Minibinder against a PadR family transcriptional regulator

The target was a PadR family transcriptional regulator from Clostridium, possibly a single domain of it, and the binder was a 76-residue minibinder.

Target sequence: MDKEILKGFISIILLSLLKNNDMYGYQLSREIKELSNNQFLISEGTLYTALKRLEENNYITSYWVKIEQKLVERKYYKITLDGINILNEKIDDYKILNSIIISCLRGEKDE

Starting binder, the initial baseline: SLSEALLRHAAKFKRALRARPAAGDPDPTEEIQRFALGFFSEMSEEPLSAEERRALFREFGRKAREAIREVREEAQ

A model of the two together, with the target as the first chain:
């Protein structure tokens, strides 16, 4: 997968992952690497910036979980209802965009 | 601005169309997909109304068709 395209879609990818399960930062970075067939490792800075923006927009929330060893806490992220709604909107927008691409490939005139 | 982003991506698309070999791939599918995905990724970072999104989709279609026509006319 093209690194530039993957980076440009990071917020949609994060929301999609969090729609399935609450996850912490390392887990998210590993999932993104796996989605890229191990060709892209998102930097911690890029991931944190994207998560902060999503939280600022109330598309995700976060909470702390104590690990049984009591020495480590993990910050989990959870998609909100607004996050699910914006994700669905972005998916629908991409479908419209794809239909326009198909129209352009058929040589259809703009009306 | 998203208008400036659209123009930037459209210019990149047009350059990619011009770079194709004359006897090469006549199908611009990969190039238009890169145009769409590049622009969509920027558009998706903005809080937009439904009306604003529809307008941007129309402009994307116009710019894509325009670029294809311009490159074809240049090749004649």
């Amino acid at each position: 997968m093209d690194k530039e395209i993957l980076k440009g879609f990071i917020s949609i990818i994060l929301l999609s992952l969090l729609k399935n399960n609450d996850m912490y930062g390392y887990q998210l970075s590993r999932e993104i690497k796996e989605l890229s067939n191990n060709q892209f490792l998102i930097s911690e800075g890029t991931l944190y910036t994207a998560l902060k923006r999503l939280e600022e927009n109330n598309y995700i929330t976060s909470y702390w979980v104590k690990i049984e060893q009591k020495l480590v806490e993990r910050k989990y992220y959870k998609i909100t209802l607004d996050g699910i709604n914006i994700l669905n909107e972005k998916i629908d927008d991409y479908k419209i965009l794809n239909s326009i691409i198909i129209s352009c490939l058929r040589g259809e005139k703009d009306e | 601005s998203l208008s400036e982003a659209l123009l930037r991506h459209a210019a990149k698309f047009k350059r990619a169309l011009r770079a194709r070999p004359a006897a090469g791939d006549p199908d611009p599918t990969e190039e238009i997909q890169r145009f769409a995905l590049g622009f969509f990724s920027e558009m998706s970072e903005e809080p937009l109304s439904a009306e604003e999104r529809r307008a941007l989709f129309r402009e994307f279609g116009r710019k894509a068709r325009e670029a294809i026509r311009e490159v074809r006319e240049e090749a004649q």

Every structure and ranking on this page was computed by structure prediction; nothing was measured at the bench.

The opening candidate combined Ala36Thr + Phe57Met, and it ranked worse than the baseline, which stayed as it was. Both positions faced the target, residue 36 from the binder's second helix and residue 57 from its third. Ala36 had packed against the target's Leu97 and Ile101; Thr36 kept Leu97, dropped Ile101 and picked up Tyr94 and Asn98. Phe57 had covered the target's Asp93, Ile96, Leu97 and Ile100, while Met57 held only Asp93 and Ile96. The thinner hydrophobic contact at 57 may have hurt, but the two swaps were not separated.

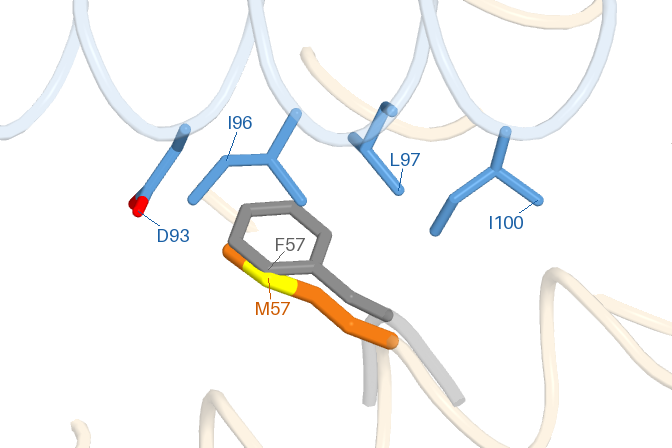
Close-up of Phe57Met, with the old side chain in gray, the new one in orange and the target's Asp93, Ile96, Leu97 and Ile100 in blue. The close-ups each come from a single predicted structure, whose polar contacts are dashed; the description keeps to bonds found in a majority of the models.

Ala50Arg came next, alone, and ranked about level with the baseline, so it was not carried forward. Residue 50 opens the binder's third helix. Neither the small alanine nor the long, positively charged arginine made a steady contact with the target. The only recorded difference was elsewhere: the binder's Phe40 no longer packed against the target's Tyr94. A charge without a modelled partner would be expected to matter little, which fits the flat result.

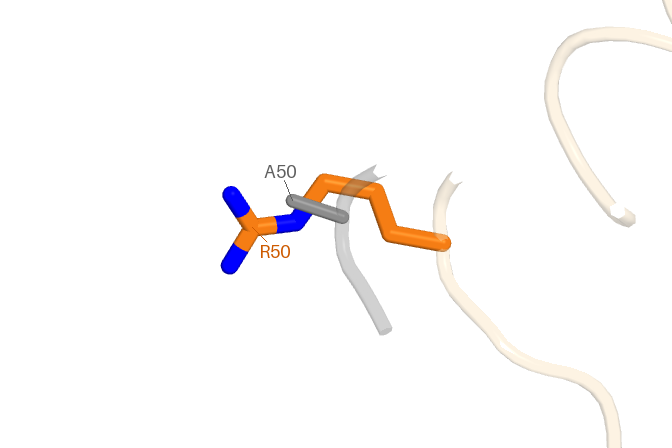
Close-up of Ala50Arg; no target residue is close enough to be drawn.

With Arg34Tyr the ranking again hardly moved, and the baseline was kept. Arg34 lies on the second helix, where it had only grazed the target's Asp2 and Ile5. Tyr34 settled more firmly against Ile5 but no longer touched Asp2. One plausible reading is that the aromatic ring's apolar contact made up for losing a positive charge near an acidic residue, leaving no net gain.

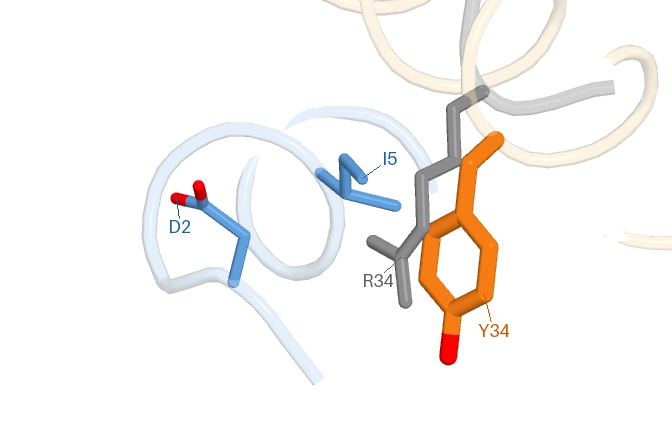
Close-up of Arg34Tyr, with the target's Asp2 and Ile5.

Pro47Asp, in the loop between the second and third helices, left the modelled interface essentially where it was in the ranking. The baseline did not change. Neither proline nor aspartate reached the target steadily. Away from the swap, the binder's Arg53 gained packing against the target's Asp93, but that was not enough to shift the ranking. A position this far from the target probably has little direct say in binding.

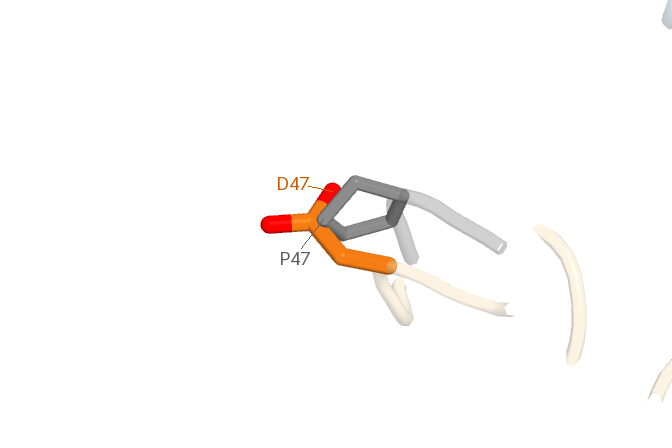
Close-up of Pro47Asp; no target residue is close enough to be drawn.

Ile32Leu + Ala50Arg ranked better, and both swaps entered the baseline. Residue 32, on the second helix, sat over a hydrophobic part of the target. Ile32 had packed on Ile101, Cys104 and Leu105; Leu32 kept Ile101 and Leu105 but let go of Cys104. Arg50 still had no steady contact. Nearby on the third helix, the binder's Arg53 gained packing on Asp93 and Arg54 on Ile96. Since Ala50Arg had made no difference alone, the gain probably needed Ile32Leu, either by itself or in combination. Ile32Leu was never tried alone, and its own contacts, one fewer than before, don't explain the improvement.

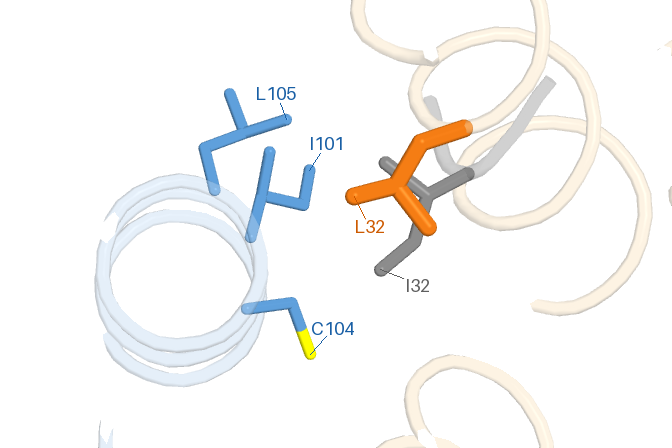
Close-up of Ile32Leu, with the target's Ile101, Cys104 and Leu105.

The following candidate, Ala36Gly + Ser49Pro, also improved the modelled interface and became the new baseline. At position 36 on the second helix, alanine had packed on the target's Leu97 and Ile101, whereas glycine, with no side chain beyond a hydrogen, only brushed them. Residue 49, in the loop just before the third helix, touched nothing steadily as serine or as proline. So the ranking rose while direct contact shrank. Glycine may have relieved crowding between the helices, though the pair was not split and Pro49 could equally have contributed.

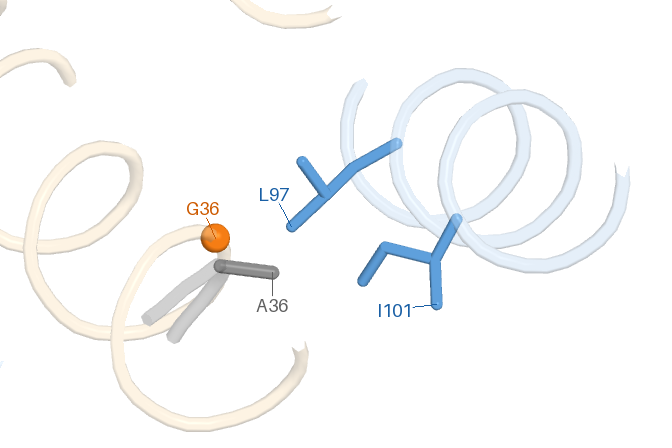
Close-up of Ala36Gly, with the target's Leu97 and Ile101.

Leu37Pro + Arg72Val ranked far worse, and the baseline held. Leu37, in the middle of the second helix, had packed on the target's Ile5 and Phe9. Arg72, near the end of the third helix, had made no steady contact. With both swaps in place, the model could no longer position either residue reliably. Proline tends to disrupt the interior of a helix, which makes Leu37Pro the likelier culprit, but the two swaps were only tested together.

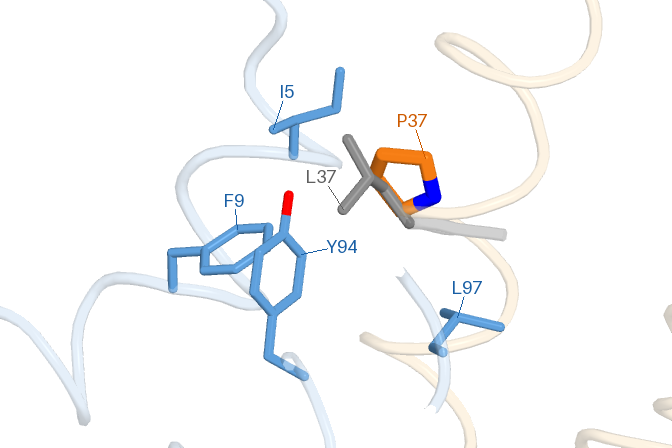
Close-up of Leu37Pro, with the target's Ile5, Phe9, Tyr94 and Leu97.

Pro28Arg + Phe60Tyr was the next pair, and the modelled interface deteriorated. Neither swap was kept. Pro28, on the second helix, had packed on the target's Leu105, and Arg28 lost that contact. On the third helix, Tyr60 still packed on Leu97, Ile100 and Ile101, just as Phe60 had. The binder's Gln33 gained a contact with Ile101. The visible loss was therefore at 28, where a charged side chain is a poor match for leucine, although an effect of the added hydroxyl at 60 can't be excluded.

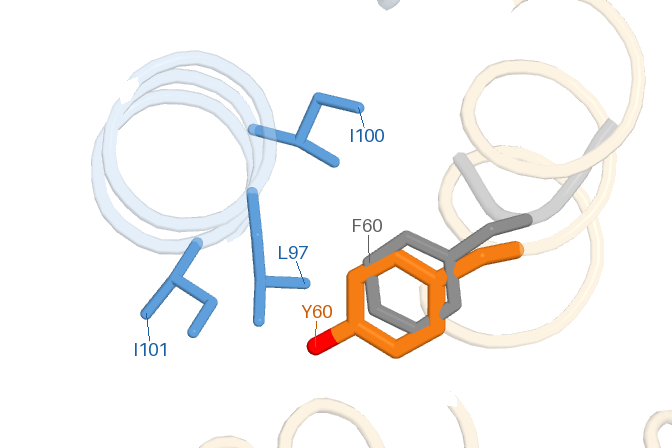
Close-up of Phe60Tyr, with the target's Leu97, Ile100 and Ile101.

Another pair, Pro28Ala + Leu48Asp, ranked worse too, so the baseline was unchanged. Ala28 merely skimmed the target's Leu105, on which Pro28 had packed. Residue 48, in the loop, had no steady contact as leucine or as aspartate. The binder's Arg53 also lost its packing on the target's Glu89. The smaller alanine offers less apolar surface to Leu105, which may account for part of the drop; how much belonged to Leu48Asp is unknown.

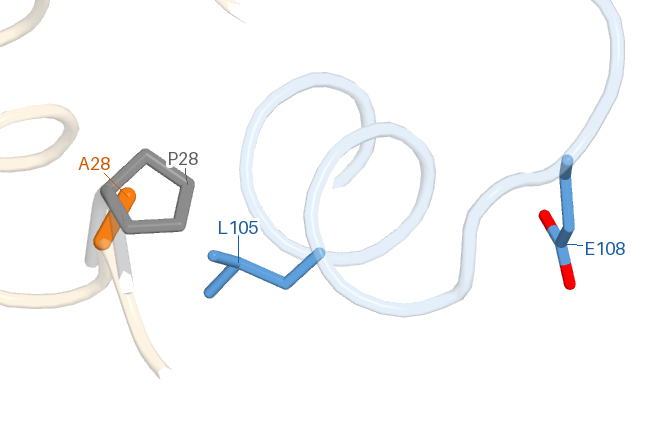
Close-up of Pro28Ala, with the target's Leu105 and Glu108.

Leu32Met + Leu48Lys ranked about the same as the baseline and was not adopted. Met32 packed on the target's Ile101 and Leu105, as Leu32 did, and added Cys104. Lys48, like Leu48 before it, stayed clear of the target. The binder's Ser44 gained a side-chain hydrogen bond to the target's Lys90. Methionine and leucine are both apolar and similar in size, so an even exchange at 32 is reasonable, but the pair can't show whether one swap masked the other.

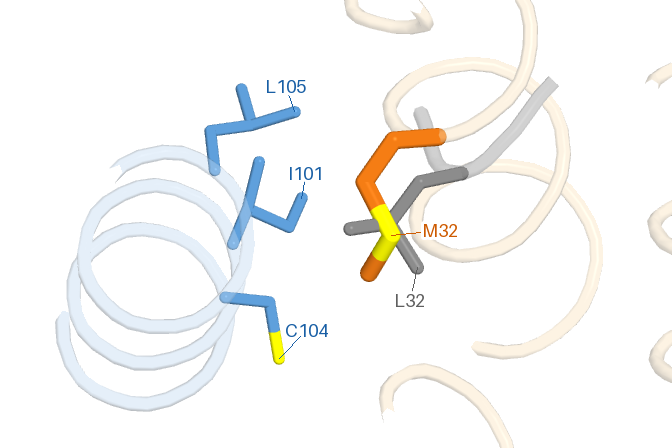
Close-up of Leu32Met, with the target's Ile101, Cys104 and Leu105.

Phe57Asn + Ile68Tyr ranked worse, and the baseline stayed. Both residues belong to the third helix. Phe57 had packed on the target's Asp93, Ile96, Leu97 and Ile100; Asn57 retained only Ile96. Position 68 had no steady contact before or after its swap. Asparagine is polar and smaller than phenylalanine, so it would be expected to fit poorly among these mostly apolar neighbors, though Ile68Tyr may also have played a part.

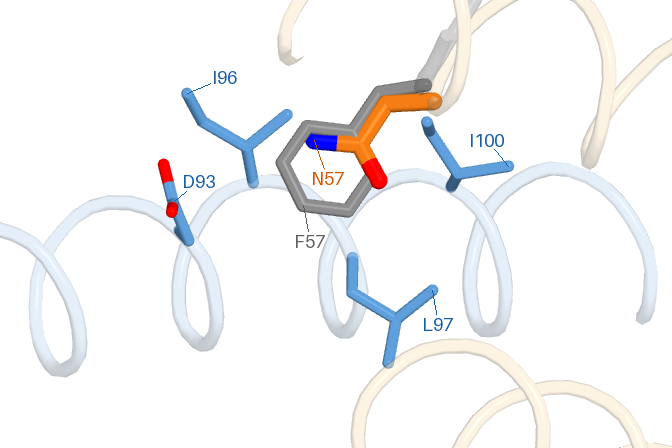
Close-up of Phe57Asn, with the target's Asp93, Ile96, Leu97 and Ile100.

Gly36Phe put a large aromatic ring on the second helix where the baseline had none, and the candidate ranked worse. Gly36 had only brushed the target's Leu97 and Ile101. Phe36 packed on both and on Tyr94 as well, and the binder's Arg54 formed a salt bridge with Asp93. Against that, the binder's Phe57 lost its contact with Ile100. Extra contact did not bring a better ranking here; the bulk of the ring may have strained the fit between the two helices.

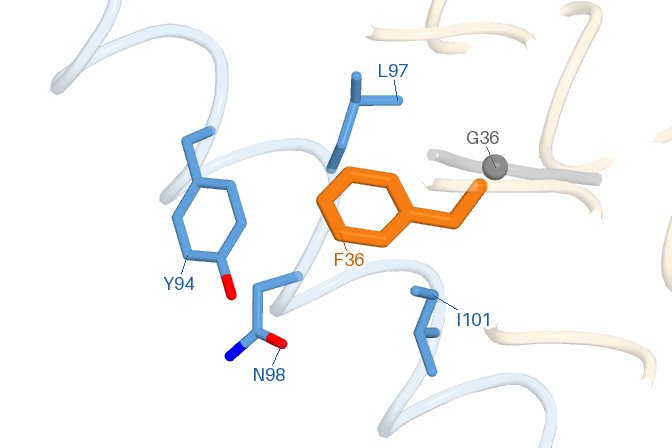
Close-up of Gly36Phe, with the target's Tyr94, Leu97, Asn98 and Ile101.

His9Leu + Phe57Ile came out about even with the baseline, which was retained. Residue 9, on the first helix, had no steady contact as histidine or as leucine. Ile57 kept the target's Asp93, Ile96 and Leu97 and gave up Ile100. Elsewhere, the binder's Ser44 gained a side-chain hydrogen bond to Lys90 and Arg54 a salt bridge with Asp93, while Arg53 lost its packing on Glu89. These gains and losses may have balanced, but the pair alone couldn't show what each swap did.

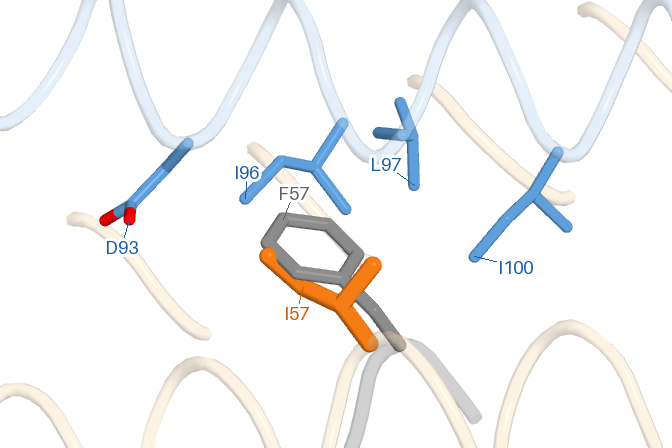
Close-up of Phe57Ile, made together with His9Leu, with the target's Asp93, Ile96, Leu97 and Ile100.

Phe57Asn was then tried alone and ranked far worse, leaving the baseline in place. Phe57's packing on the target's Asp93, Ile96, Leu97 and Ile100 disappeared, and the model gave Asn57 no dependable placement. This isolated the swap: polar asparagine was a poor predicted replacement in this largely apolar spot. Why the earlier pairing with Ile68Tyr fell less steeply is not clear from the contacts.

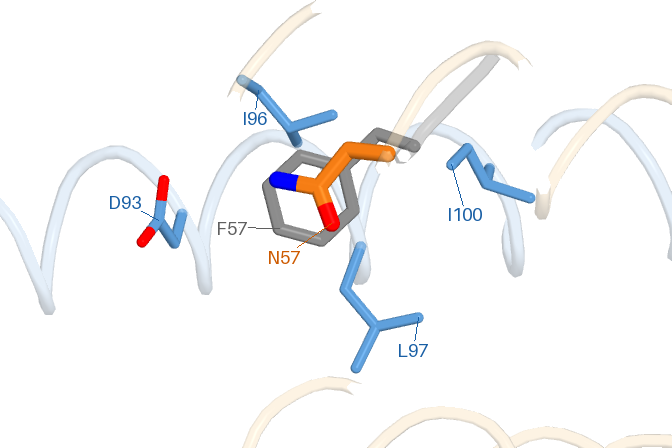
Close-up of Phe57Asn as a lone swap, with the target's Asp93, Ile96, Leu97 and Ile100.

Phe57Ile, also alone, ranked better and joined the baseline. Ile57 packed on the target's Asp93, Ile96 and Leu97, without Phe57's reach to Ile100. The binder's Ser44 again gained its side-chain hydrogen bond to Lys90, and Arg54 its salt bridge with Asp93, while Arg53 lost packing on Glu89. Isoleucine stays apolar but is smaller than phenylalanine, which may have let the neighboring polar contacts form. The same contact changes had appeared alongside His9Leu without a better ranking, so they are not a full explanation.

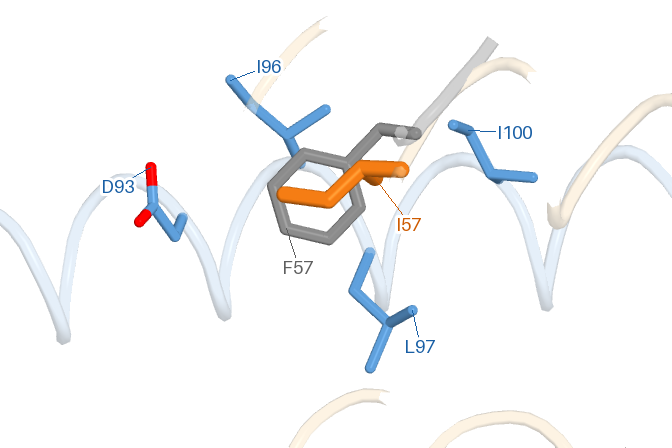
Close-up of Phe57Ile as a lone swap, with the target's Asp93, Ile96, Leu97 and Ile100.

Arg34Tyr + Ile68Met ranked far worse, so neither was carried forward. On paper the contacts grew: Tyr34 packed on the target's Asp2 and Ile5 and hydrogen-bonded to Asp2, where Arg34 had only grazed Ile5, and Met68 packed on Cys104, which Ile68 had not touched. The contacts do not explain the fall. Arg34Tyr had been neutral on the starting binder, which points suspicion at Ile68Met, at the combination or at the altered background, without deciding among them.

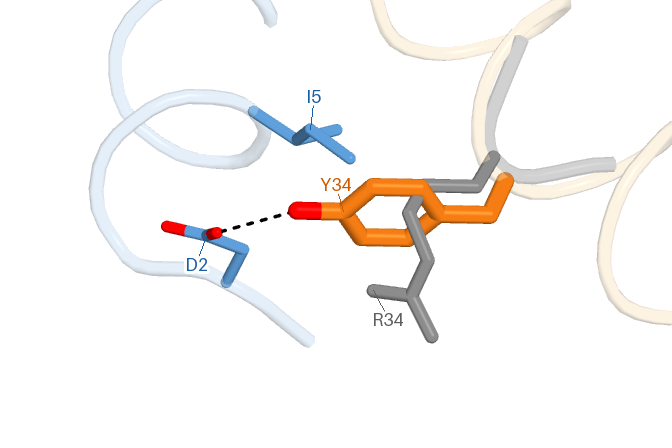
Close-up of Arg34Tyr, made together with Ile68Met, with the target's Asp2 and Ile5.

Glu45Met ranked about the same as the baseline and was not adopted. Glu45, on the second helix, had formed a salt bridge with the target's Arg53, along with a hydrogen bond from its own backbone. Met45 lost both and packed on the target's Gly8 instead. The new apolar contact may have offset the lost charge pairing.

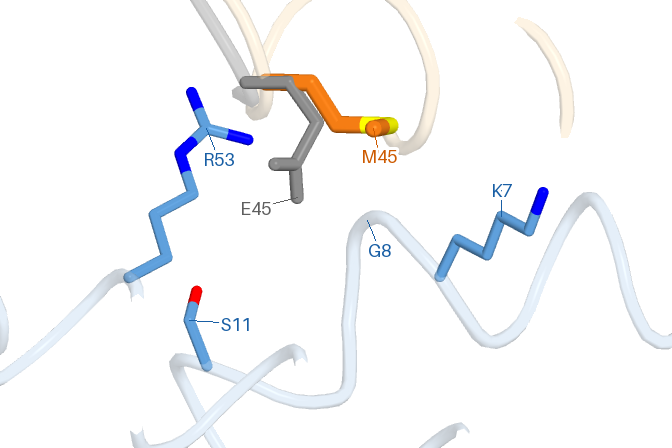
Close-up of Glu45Met, with the target's Lys7, Gly8, Ser11 and Arg53.

The best design overall was thus the baseline set by Phe57Ile. It carried Ile32Leu, Ala36Gly, Ser49Pro, Ala50Arg and Phe57Ile, and it ranked far better than the starting binder, with a confidently predicted interface.

Final binder: SLSEALLRHAAKFKRALRARPAAGDPDPTEELQRFGLGFFSEMSEEPLPREERRALIREFGRKAREAIREVREEAQ

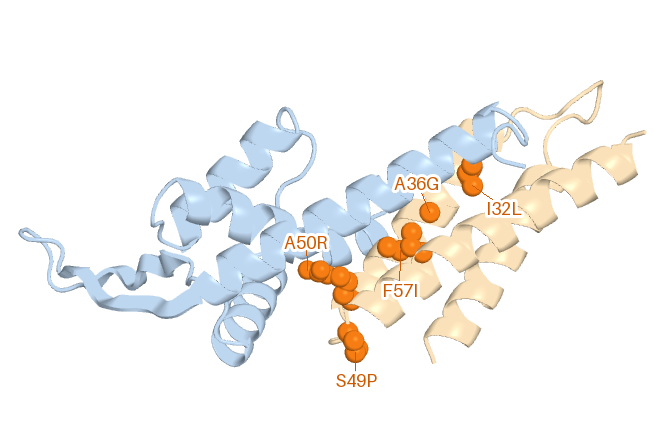
The whole final complex, with the target in pale blue, the binder in pale orange and the side chains that differ from the start as orange spheres.

What this target wanted from a binder, as far as the predictions showed, was an apolar face spread over two helices with charges placed around it. On the second helix, position 28 favored proline against the target's Leu105; arginine and alanine both came with worse rankings, each in a pair. Position 32 favored a flexible apolar side chain, leucine or perhaps methionine, against Ile101 and Leu105. Position 36 favored something very small, since both threonine, in a pair, and phenylalanine, alone, ranked worse. Leu37 and Phe40 supplied apolar contact around the target's Phe9 and Tyr94; proline at 37 is best avoided, though it was tested only in a pair, and Phe40 was never varied.

On the third helix, position 57 favored a compact apolar residue against Ile96 and Leu97. Isoleucine ranked better alone, asparagine far worse, and methionine remains unsettled because it came with Ala36Thr. Phe60 packed on Leu97, Ile100 and Ile101, and the one test of tyrosine there was inconclusive. Arginines at 50, 53 and 54 faced the target's acidic Glu89 and Asp93 in the final model, which suits their charge, and Arg65 hydrogen-bonded to Ser103; of these, only position 50 was ever varied. Glu45's salt bridge appeared dispensable.

The predictions favored keeping polar groups out of the apolar patch, and keeping bulk away from position 36. They also warned against judging a swap by contact count, since several candidates touched more of the target and still ranked worse.